Designing a minibinder for the small subunit of molybdopterin converting factor

The target is the small subunit of molybdopterin converting factor from Myxococcota, or possibly one domain of it. The site is made largely of strands, where nonpolar side chains lie among charged ones, along with nearby loop and helix residues.

Target sequence: MVTVELYGVPRLRAGASRVEVPAGTLASILHALASALPGLVPDIVHDGRLTEHALVAIDGREMIADPELPIADGSVLVLLSAAAGG

Starting binder, 70 residues: SIQEDGETIEEKLRRARGFRDLSHRYKRELARKVREEGAEGESEEVREIRRKARGFMEFYRLLVAAILAE

In silico complex, binder last:
């Protein structure tokens, strides 16, 4: 399982601060996230990808952009609002 | 699988500092590379390191702001 912690606008849209989803690629995790937390669709998560309104990183590691990147079991993802772009 | 938030603000901030520490590591790498190459951000490697340092610092600042707004 992978833990997704939500802050900012994603947290407000989801109505939750934390959820666990099956491990897999970033795309598979985002699909599972959208199913569990429909409030994220379409402004935060769309078609298995993050929109320009959100950022995700693995806790203490790297910004994530590759939808095919495998995410290890036990990982913690942090999902935030991106800057509003002005 | 929605959970009540069991972490303290201090625990959350400690984890957020991991991103700041990563930014600091890239900043130290940047300083070393610039000194060794004599370039002020001219090479692609130096530019990439600078982008990473900035990106992780910004992620840290956004995360801290979000944690404190809870």
């Amino acid at each position: 399982m992978v833990t997704v912690e939500l802050y900012g606008v994603p947290r407000l849209r989801a109505g939750a601060s934390r959820v666990e989803v099956p491990a897999g690629t970033l795309a598979s995790i985002l699909h599972a996230l959208a199913s569990a937390l429909p409030g994220l669709v379409p402004d935060i998560v769309h078609d298995g990808r993050l929109t320009e309104h959100a950022l995700v990183a693995i806790d203490g590691r790297e910004m994530i952009a590759d939808p095919e990147l495998p995410i290890a079991d036990g990982s913690v993802l942090v999902l935030l609002s991106a800057a509003a772009g002005g | 699988s929605i959970q009540e938030d069991g972490e303290t603000i201090e625990e959350k901030l400690r984890r957020a500092r991991g991103f700041r520490d990563l930014s600091h590591r890239y900043k130290r790498e940047l300083a070393r590379k610039v000194r060794e190459e004599g370039a002020e951000g001219e090479s692609e490697e130096v530019r990439e390191i600078r982008r990473k340092a900035r990106g992780f610092m910004e992620f840290y600042r956004l995360l801290v702001a979000a944690i404190l707004a809870e």

All structures and outcomes here come from computation, not experiment. Each trial alters the working design, meaning the best binder so far, and the changed positions are always the binder's.

1. Would a variant with F to A at position 19 and L to T at position 62 beat the working design? Result: Probably not; it is predicted to fall short. In the binder's first helix, F19 rests against target A57, I58 and D59, while L62 in the second only grazes the target. The variant cannot be placed reliably. Losing the ring may be responsible, but the changes are not separated.

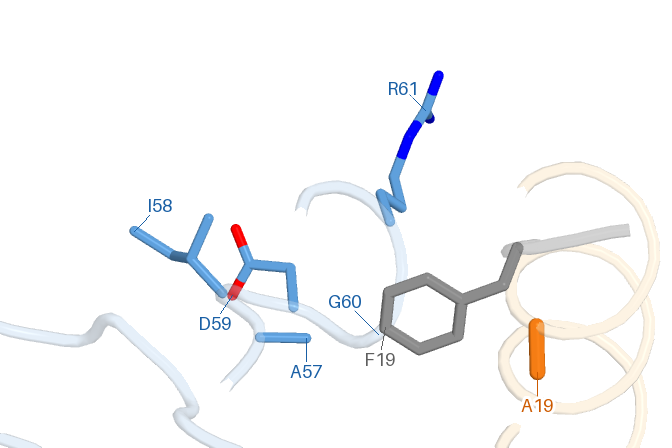
F to A at position 19, with the old side chain gray, the new one orange, and target residues A57 through R61 blue. Dashes in these pictures mark polar contacts in a single prediction; some don't hold up in repeat predictions, and the text doesn't count them.

2. Does F to I at position 59 compromise recognition of the target? Result: Yes, predicted recognition suffers. From the binder's second helix, F59 covers a nonpolar patch of target L55, V56, A57, M63, V78 and L80. No dependable pose emerges with isoleucine, which is probably too small to span it.

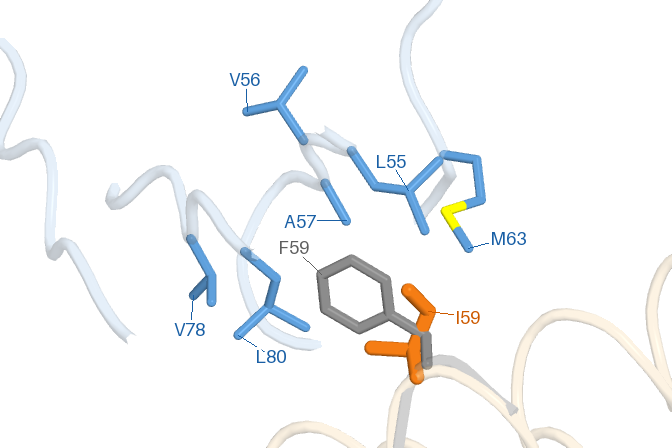
F to I at position 59, overlaid on the earlier pose, near target L55, M63, V78 and L80.

3. If only variants that improve binding are worth making, does L to R at position 22 with F to L at position 59 qualify? Result: It doesn't; predicted binding goes down. Binder L22, in the first helix, lies against target G60 and R61. The variant's placement is uncertain, but arginine could repel target R61, and leucine may cover less of the nonpolar patch.

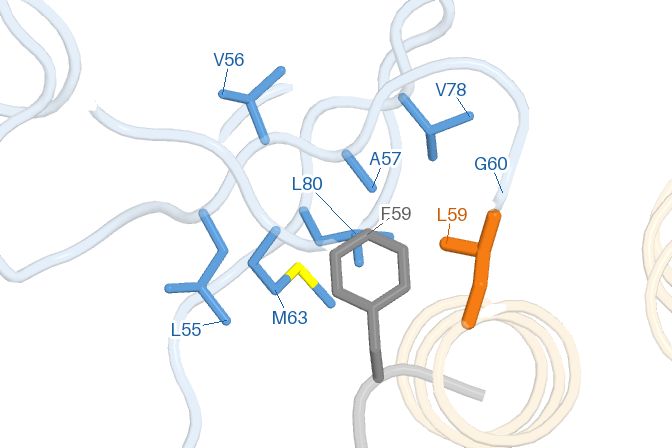
F to L at position 59, near target L55, A57, M63, V78 and L80.

4. How does Y to H at position 26 with E to L at position 70 stack up against the working design? Result: Behind it in predicted binding. Binder Y26, in the first helix, has no lasting contact, and the terminal E70 leans on target R11. Leucine gives up a complementary charge, though without a reliable pose the cause stays open.

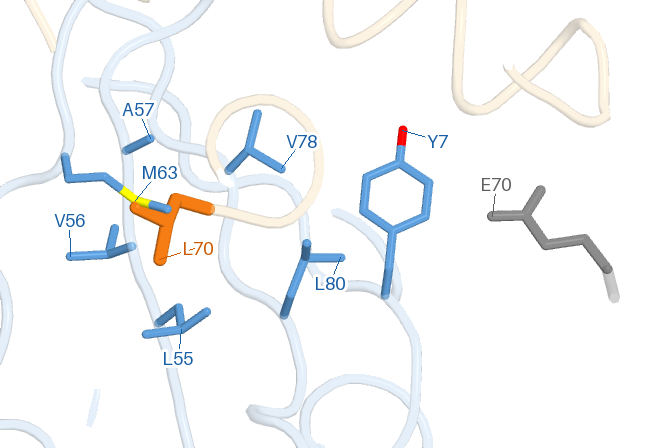
E to L at position 70, overlaid on the earlier pose, with target Y7, L55, M63 and L80.

5. Does F to N at position 19 help, hurt or make no difference? Result: It hurts predicted binding. The ring's packing against target A57, I58 and D59 gives way to an unsettled complex. This lone change suggests that a small polar amide cannot replace the ring's broad surface.

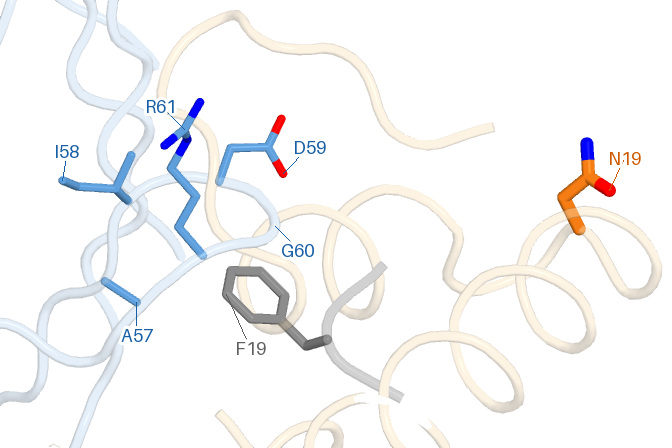
F to N at position 19, overlaid on the earlier pose, beside target A57 through R61.

6. If built, would F to L at position 19 with I to V at position 67 outdo the working design? Result: Probably not; weaker binding is expected. Binder F19 meets target A57 through D59, and I67 in the second helix meets target Y7. Both replacements are nonpolar but smaller, so lost reach may explain why no convincing pose appears.

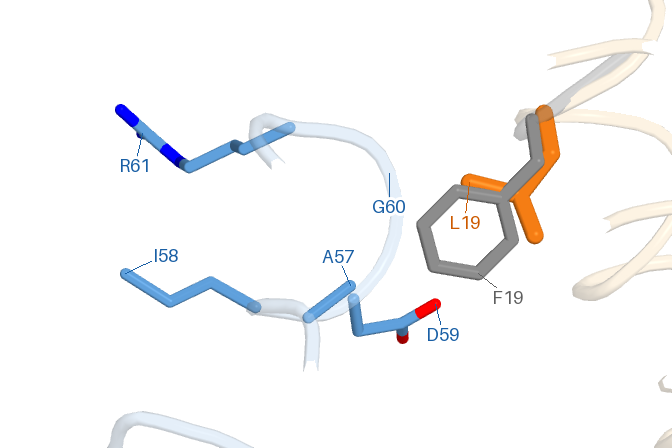
F to L at position 19, overlaid on the earlier pose, beside target A57 through R61.

7. Does K to H at position 27 compromise recognition? Result: No, predicted recognition improves, and the change is carried forward. Neither residue at this first-helix position holds a contact with the target. Elsewhere, binder E4 gains a salt bridge with target R11, but the contacts do not explain how that follows.

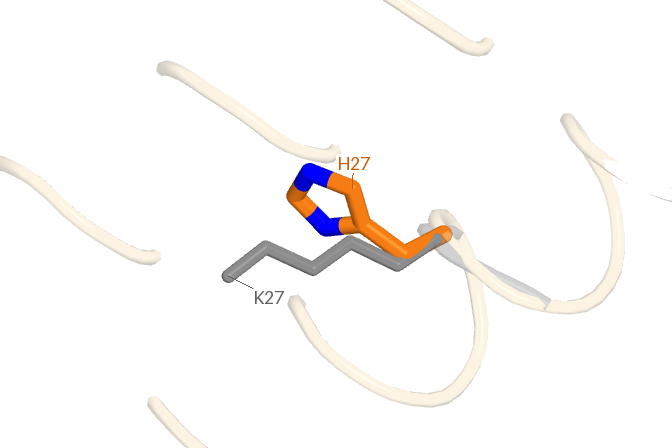
K to H at position 27, with no target residue close enough to draw.

8. On a budget reserved for better binders, does Q to E at position 3 qualify? Result: It doesn't; predicted binding is about flat, and Q3 stays. In the binder's opening strand, Q3 forms a backbone hydrogen bond with target R18, whereas E3 just brushes target S17. The contacts leave unclear why losing that bond costs so little.

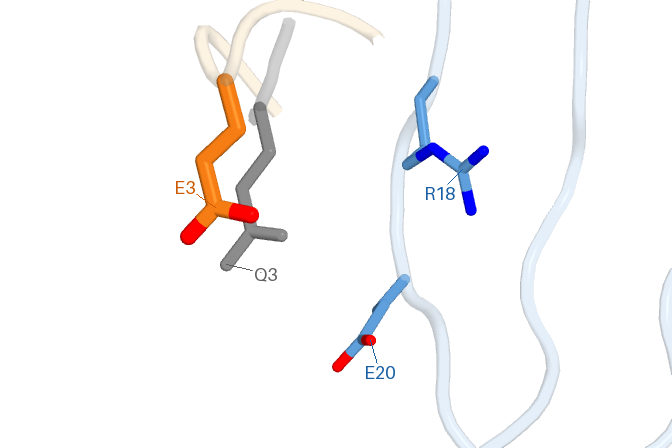
Q to E at position 3, near target R18 and E20.

9. How does R to Y at position 15 with I to Y at position 67 compare with the working design? Result: It trails in predicted binding. From the binder's first helix, R15 forms salt bridges with target E5 and D59, while binder I67 touches target Y7. The variant has no trustworthy pose. Tyrosine cannot supply arginine's charge, and it may also crowd position 67.

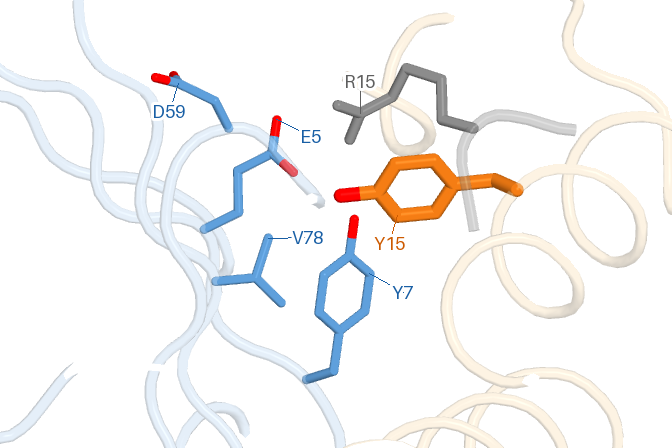
R to Y at position 15, near target E5, Y7, D59 and V78.

10. How does R to K at position 15 with F to H at position 59 rate: helpful, harmful or neutral? Result: Very harmful to predicted binding. The new contacts cannot be determined. Lysine keeps the charge that pairs with target E5 and D59 but has less reach, and histidine brings polar atoms to the patch around target V78 and L80. Either could contribute.

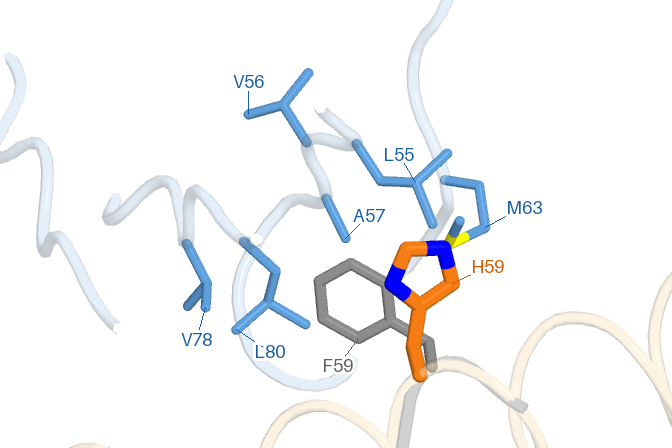
F to H at position 59, overlaid on the earlier pose, near target L55, M63, V78 and L80.

11. Would F to L at position 19 with L to A at position 63 beat the working design? Result: Probably not; it is predicted to fall far short. Binder L63, in the second helix, sits against target Y7, V78 and L80, and binder F19 against target A57 through D59. Shrinking both plausibly strips packing from both helices, and no clear arrangement remains.

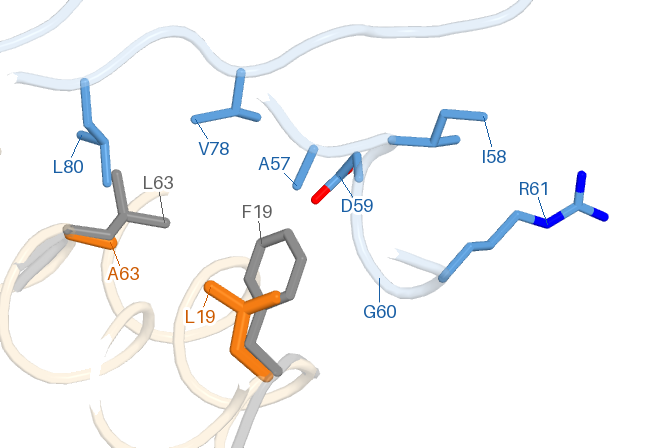
F to L at position 19 and L to A at position 63, overlaid on the earlier pose, near target A57 through R61, V78 and L80.

12. Does F to Y at position 19 with L to S at position 62 compromise recognition? Result: Yes, predicted recognition is compromised. In the working design, L62 contacts target L80, and F19 contacts target A57 through D59. Serine removes nonpolar surface and tyrosine adds a hydroxyl needing a partner, but with the pose uncertain, neither can be singled out.

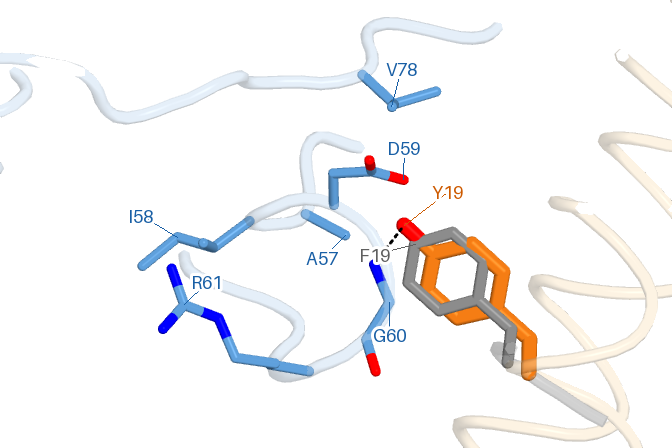
F to Y at position 19, near target A57 through R61 and V78.

13. With funds only for improved binding, does L to I at position 22 with F to Q at position 56 qualify? Result: It qualifies; predicted binding goes up, and both changes are kept. Binder I22 retains the contact with target G60 but drops R61. In the binder's second helix, F56 lies against target R61, E62 and M63; Q56 still touches E62 and hydrogen bonds to the backbone of the other two. An amide seems to suit this exposed backbone, though the pair shares the outcome.

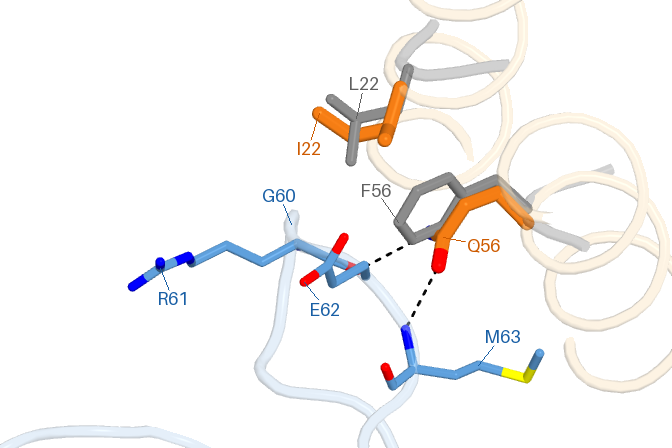
F to Q at position 56 and L to I at position 22, beside target G60 through M63.

14. How does I to H at position 22 stack up against the working design? Result: Behind it in modelled binding. The side chain's contact shifts from target G60 to R61. Binder R15 also loses its salt bridge with target D59, and binder F19 leaves target I58 and D59, suggesting that histidine nudges the first helix aside.

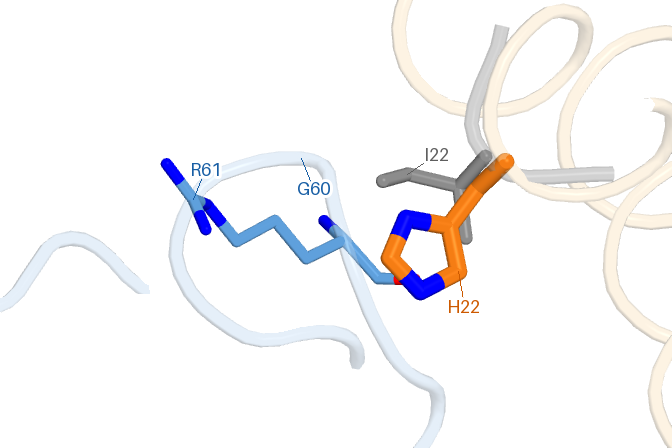
I to H at position 22, beside target G60 and R61.

15. Does S to N at position 1 with F to Y at position 19 help, hurt or do neither? Result: It helps predicted binding greatly, and both changes are kept. Binder S1 has no stable contact by now, whereas N1 pairs backbone to backbone with target E20. Binder Y19 trades phenylalanine's contacts with target A57 through D59 for G60, keeps V78, and hydrogen bonds to E5, whose carboxylate suits a hydroxyl.

Binder I2, Q3 and R15 gain contacts with target A36, S17 and E5 respectively, and binder E7 no longer sits near the like-charged target E5. The bonds from binder R15 to target D59 and from binder Q56 to target R61 are lost. Strand pairing and the new hydroxyl may both contribute, although trial 12 shows that tyrosine does not guarantee a gain.

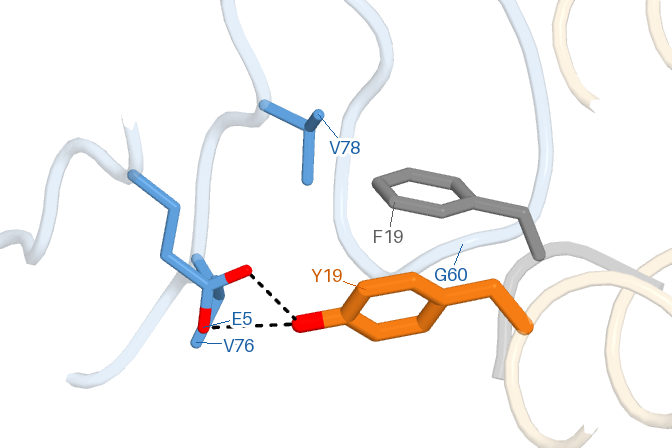
F to Y at position 19, with the old binder overlaid on the new pose, near target E5, G60, V76 and V78.

16. If made, would I to V at position 2 with Q to F at position 56 beat the working design? Result: Probably not; far weaker binding is expected. Binder I2 nestles against target V19, A36 and L37, while the shorter valine holds no contact, and the strand's backbone bonds to target S17, R18 and E20 disappear. Binder F56 touches target E62 and M63 but loses glutamine's hydrogen bond. Either loss could matter.

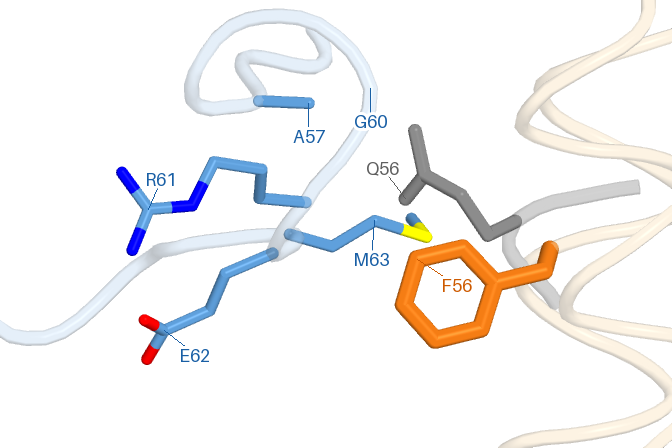
Q to F at position 56, near target A57 and G60 through M63.

17. Does I to T at position 22 with S to N at position 23 compromise recognition? Result: Yes, predicted recognition suffers badly. Binder I22 only skims target D59 through R61, but its neighbour S23 fits against target R61 and hydrogen bonds to its backbone. Neither replacement keeps a contact, and binder Y26 and Q56 lose their packing on target R61 and E62 respectively. Asparagine may be too bulky here, though threonine could share the blame.

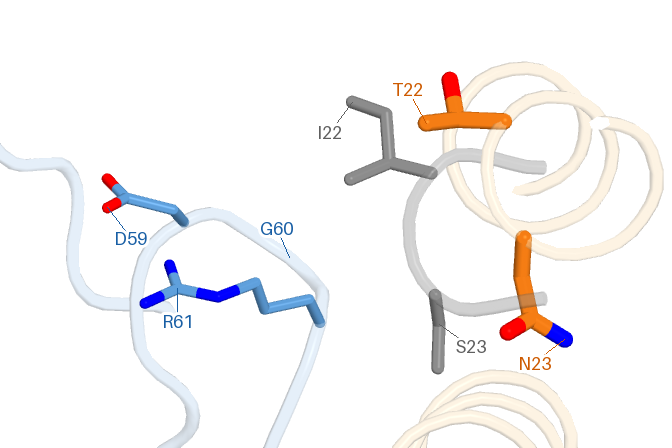
S to N at position 23 and I to T at position 22, beside target D59, G60 and R61.

18. If the budget covers only gains in binding, does Q to F at position 56 qualify? Result: It doesn't; predicted binding drops sharply. Phenylalanine touches target R61, E62 and M63 but cannot make glutamine's hydrogen bond to the M63 backbone. Binder I2 and Q3 also lose their contact with target A36 and backbone pairing with target S17 respectively. Tested alone, this change suggests that hydrogen bonding matters more here than bulk.

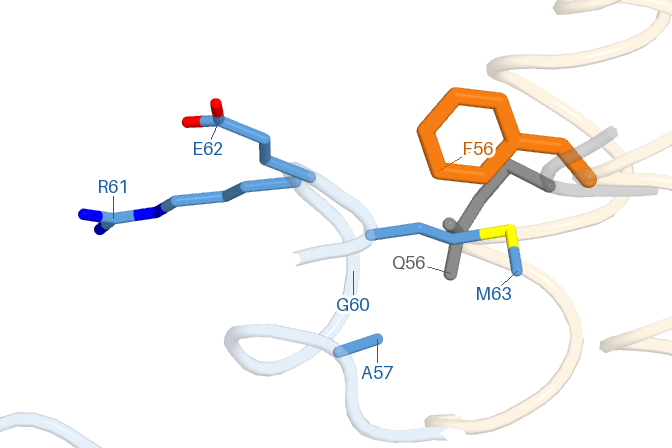
Q to F at position 56, near target A57 and G60 through M63.

19. How does N to I at position 1 compare with the working design? Result: Behind it in predicted binding. The backbone bond to target E20 gives way to glancing contact with target A16 and A36. Binder I2 leaves target A36, and binder Q3 loses its backbone pairing with target S17. Isoleucine has the same backbone groups, so its side chain presumably shifts the strand.

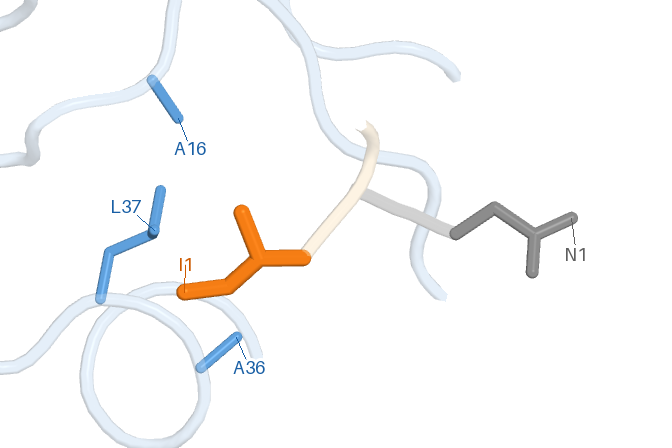
N to I at position 1, with the old binder overlaid on the new pose, near target A16, A36 and L37.

The best design overall comes from trial 15. It has a confidently modelled interface and is predicted to bind far better than the start. It carries S to N at position 1, F to Y at position 19, L to I at position 22, K to H at position 27 and F to Q at position 56.

Final sequence: NIQEDGETIEEKLRRARGYRDISHRYHRELARKVREEGAEGESEEVREIRRKARGQMEFYRLLVAAILAE

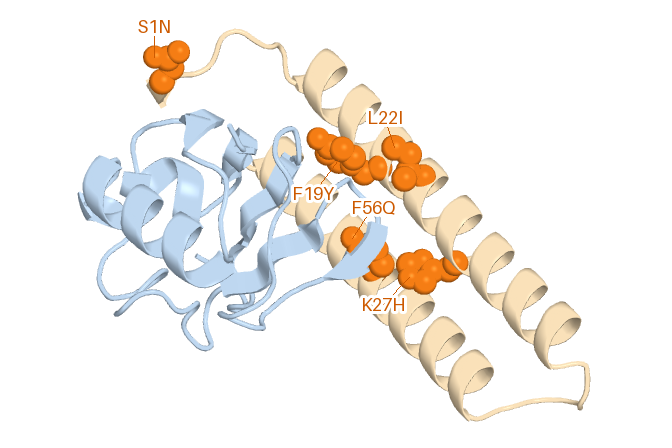
The whole final complex, with the target pale blue, the binder pale orange, and side chains that differ from the start as orange spheres.

Against this target, the predictions favor a nonpolar core edged with hydrogen bonds. Binder F59 covers the patch around target L55, M63, V78 and L80, while binder L63 and I67 meet target Y7. The opening strand pairs with target S17, R18 and E20, doing best with N1 and nonpolar I2. Positively charged R15 and the hydroxyl of Y19 on the binder engage target E5, small S23 and the amide of Q56 bond to the target backbone at R61 and M63, and acidic E4, D5 and E70 pair with target R11. Binder H27 is favored without an evident contact.

The predictions argue against asparagine at position 19, isoleucine at 1 or 59, histidine at 22 and phenylalanine at 56. Less certainly, because the evidence comes from paired changes, they also discourage shrinking binder positions 2, 62, 63 and 67 or replacing binder R15 and S23.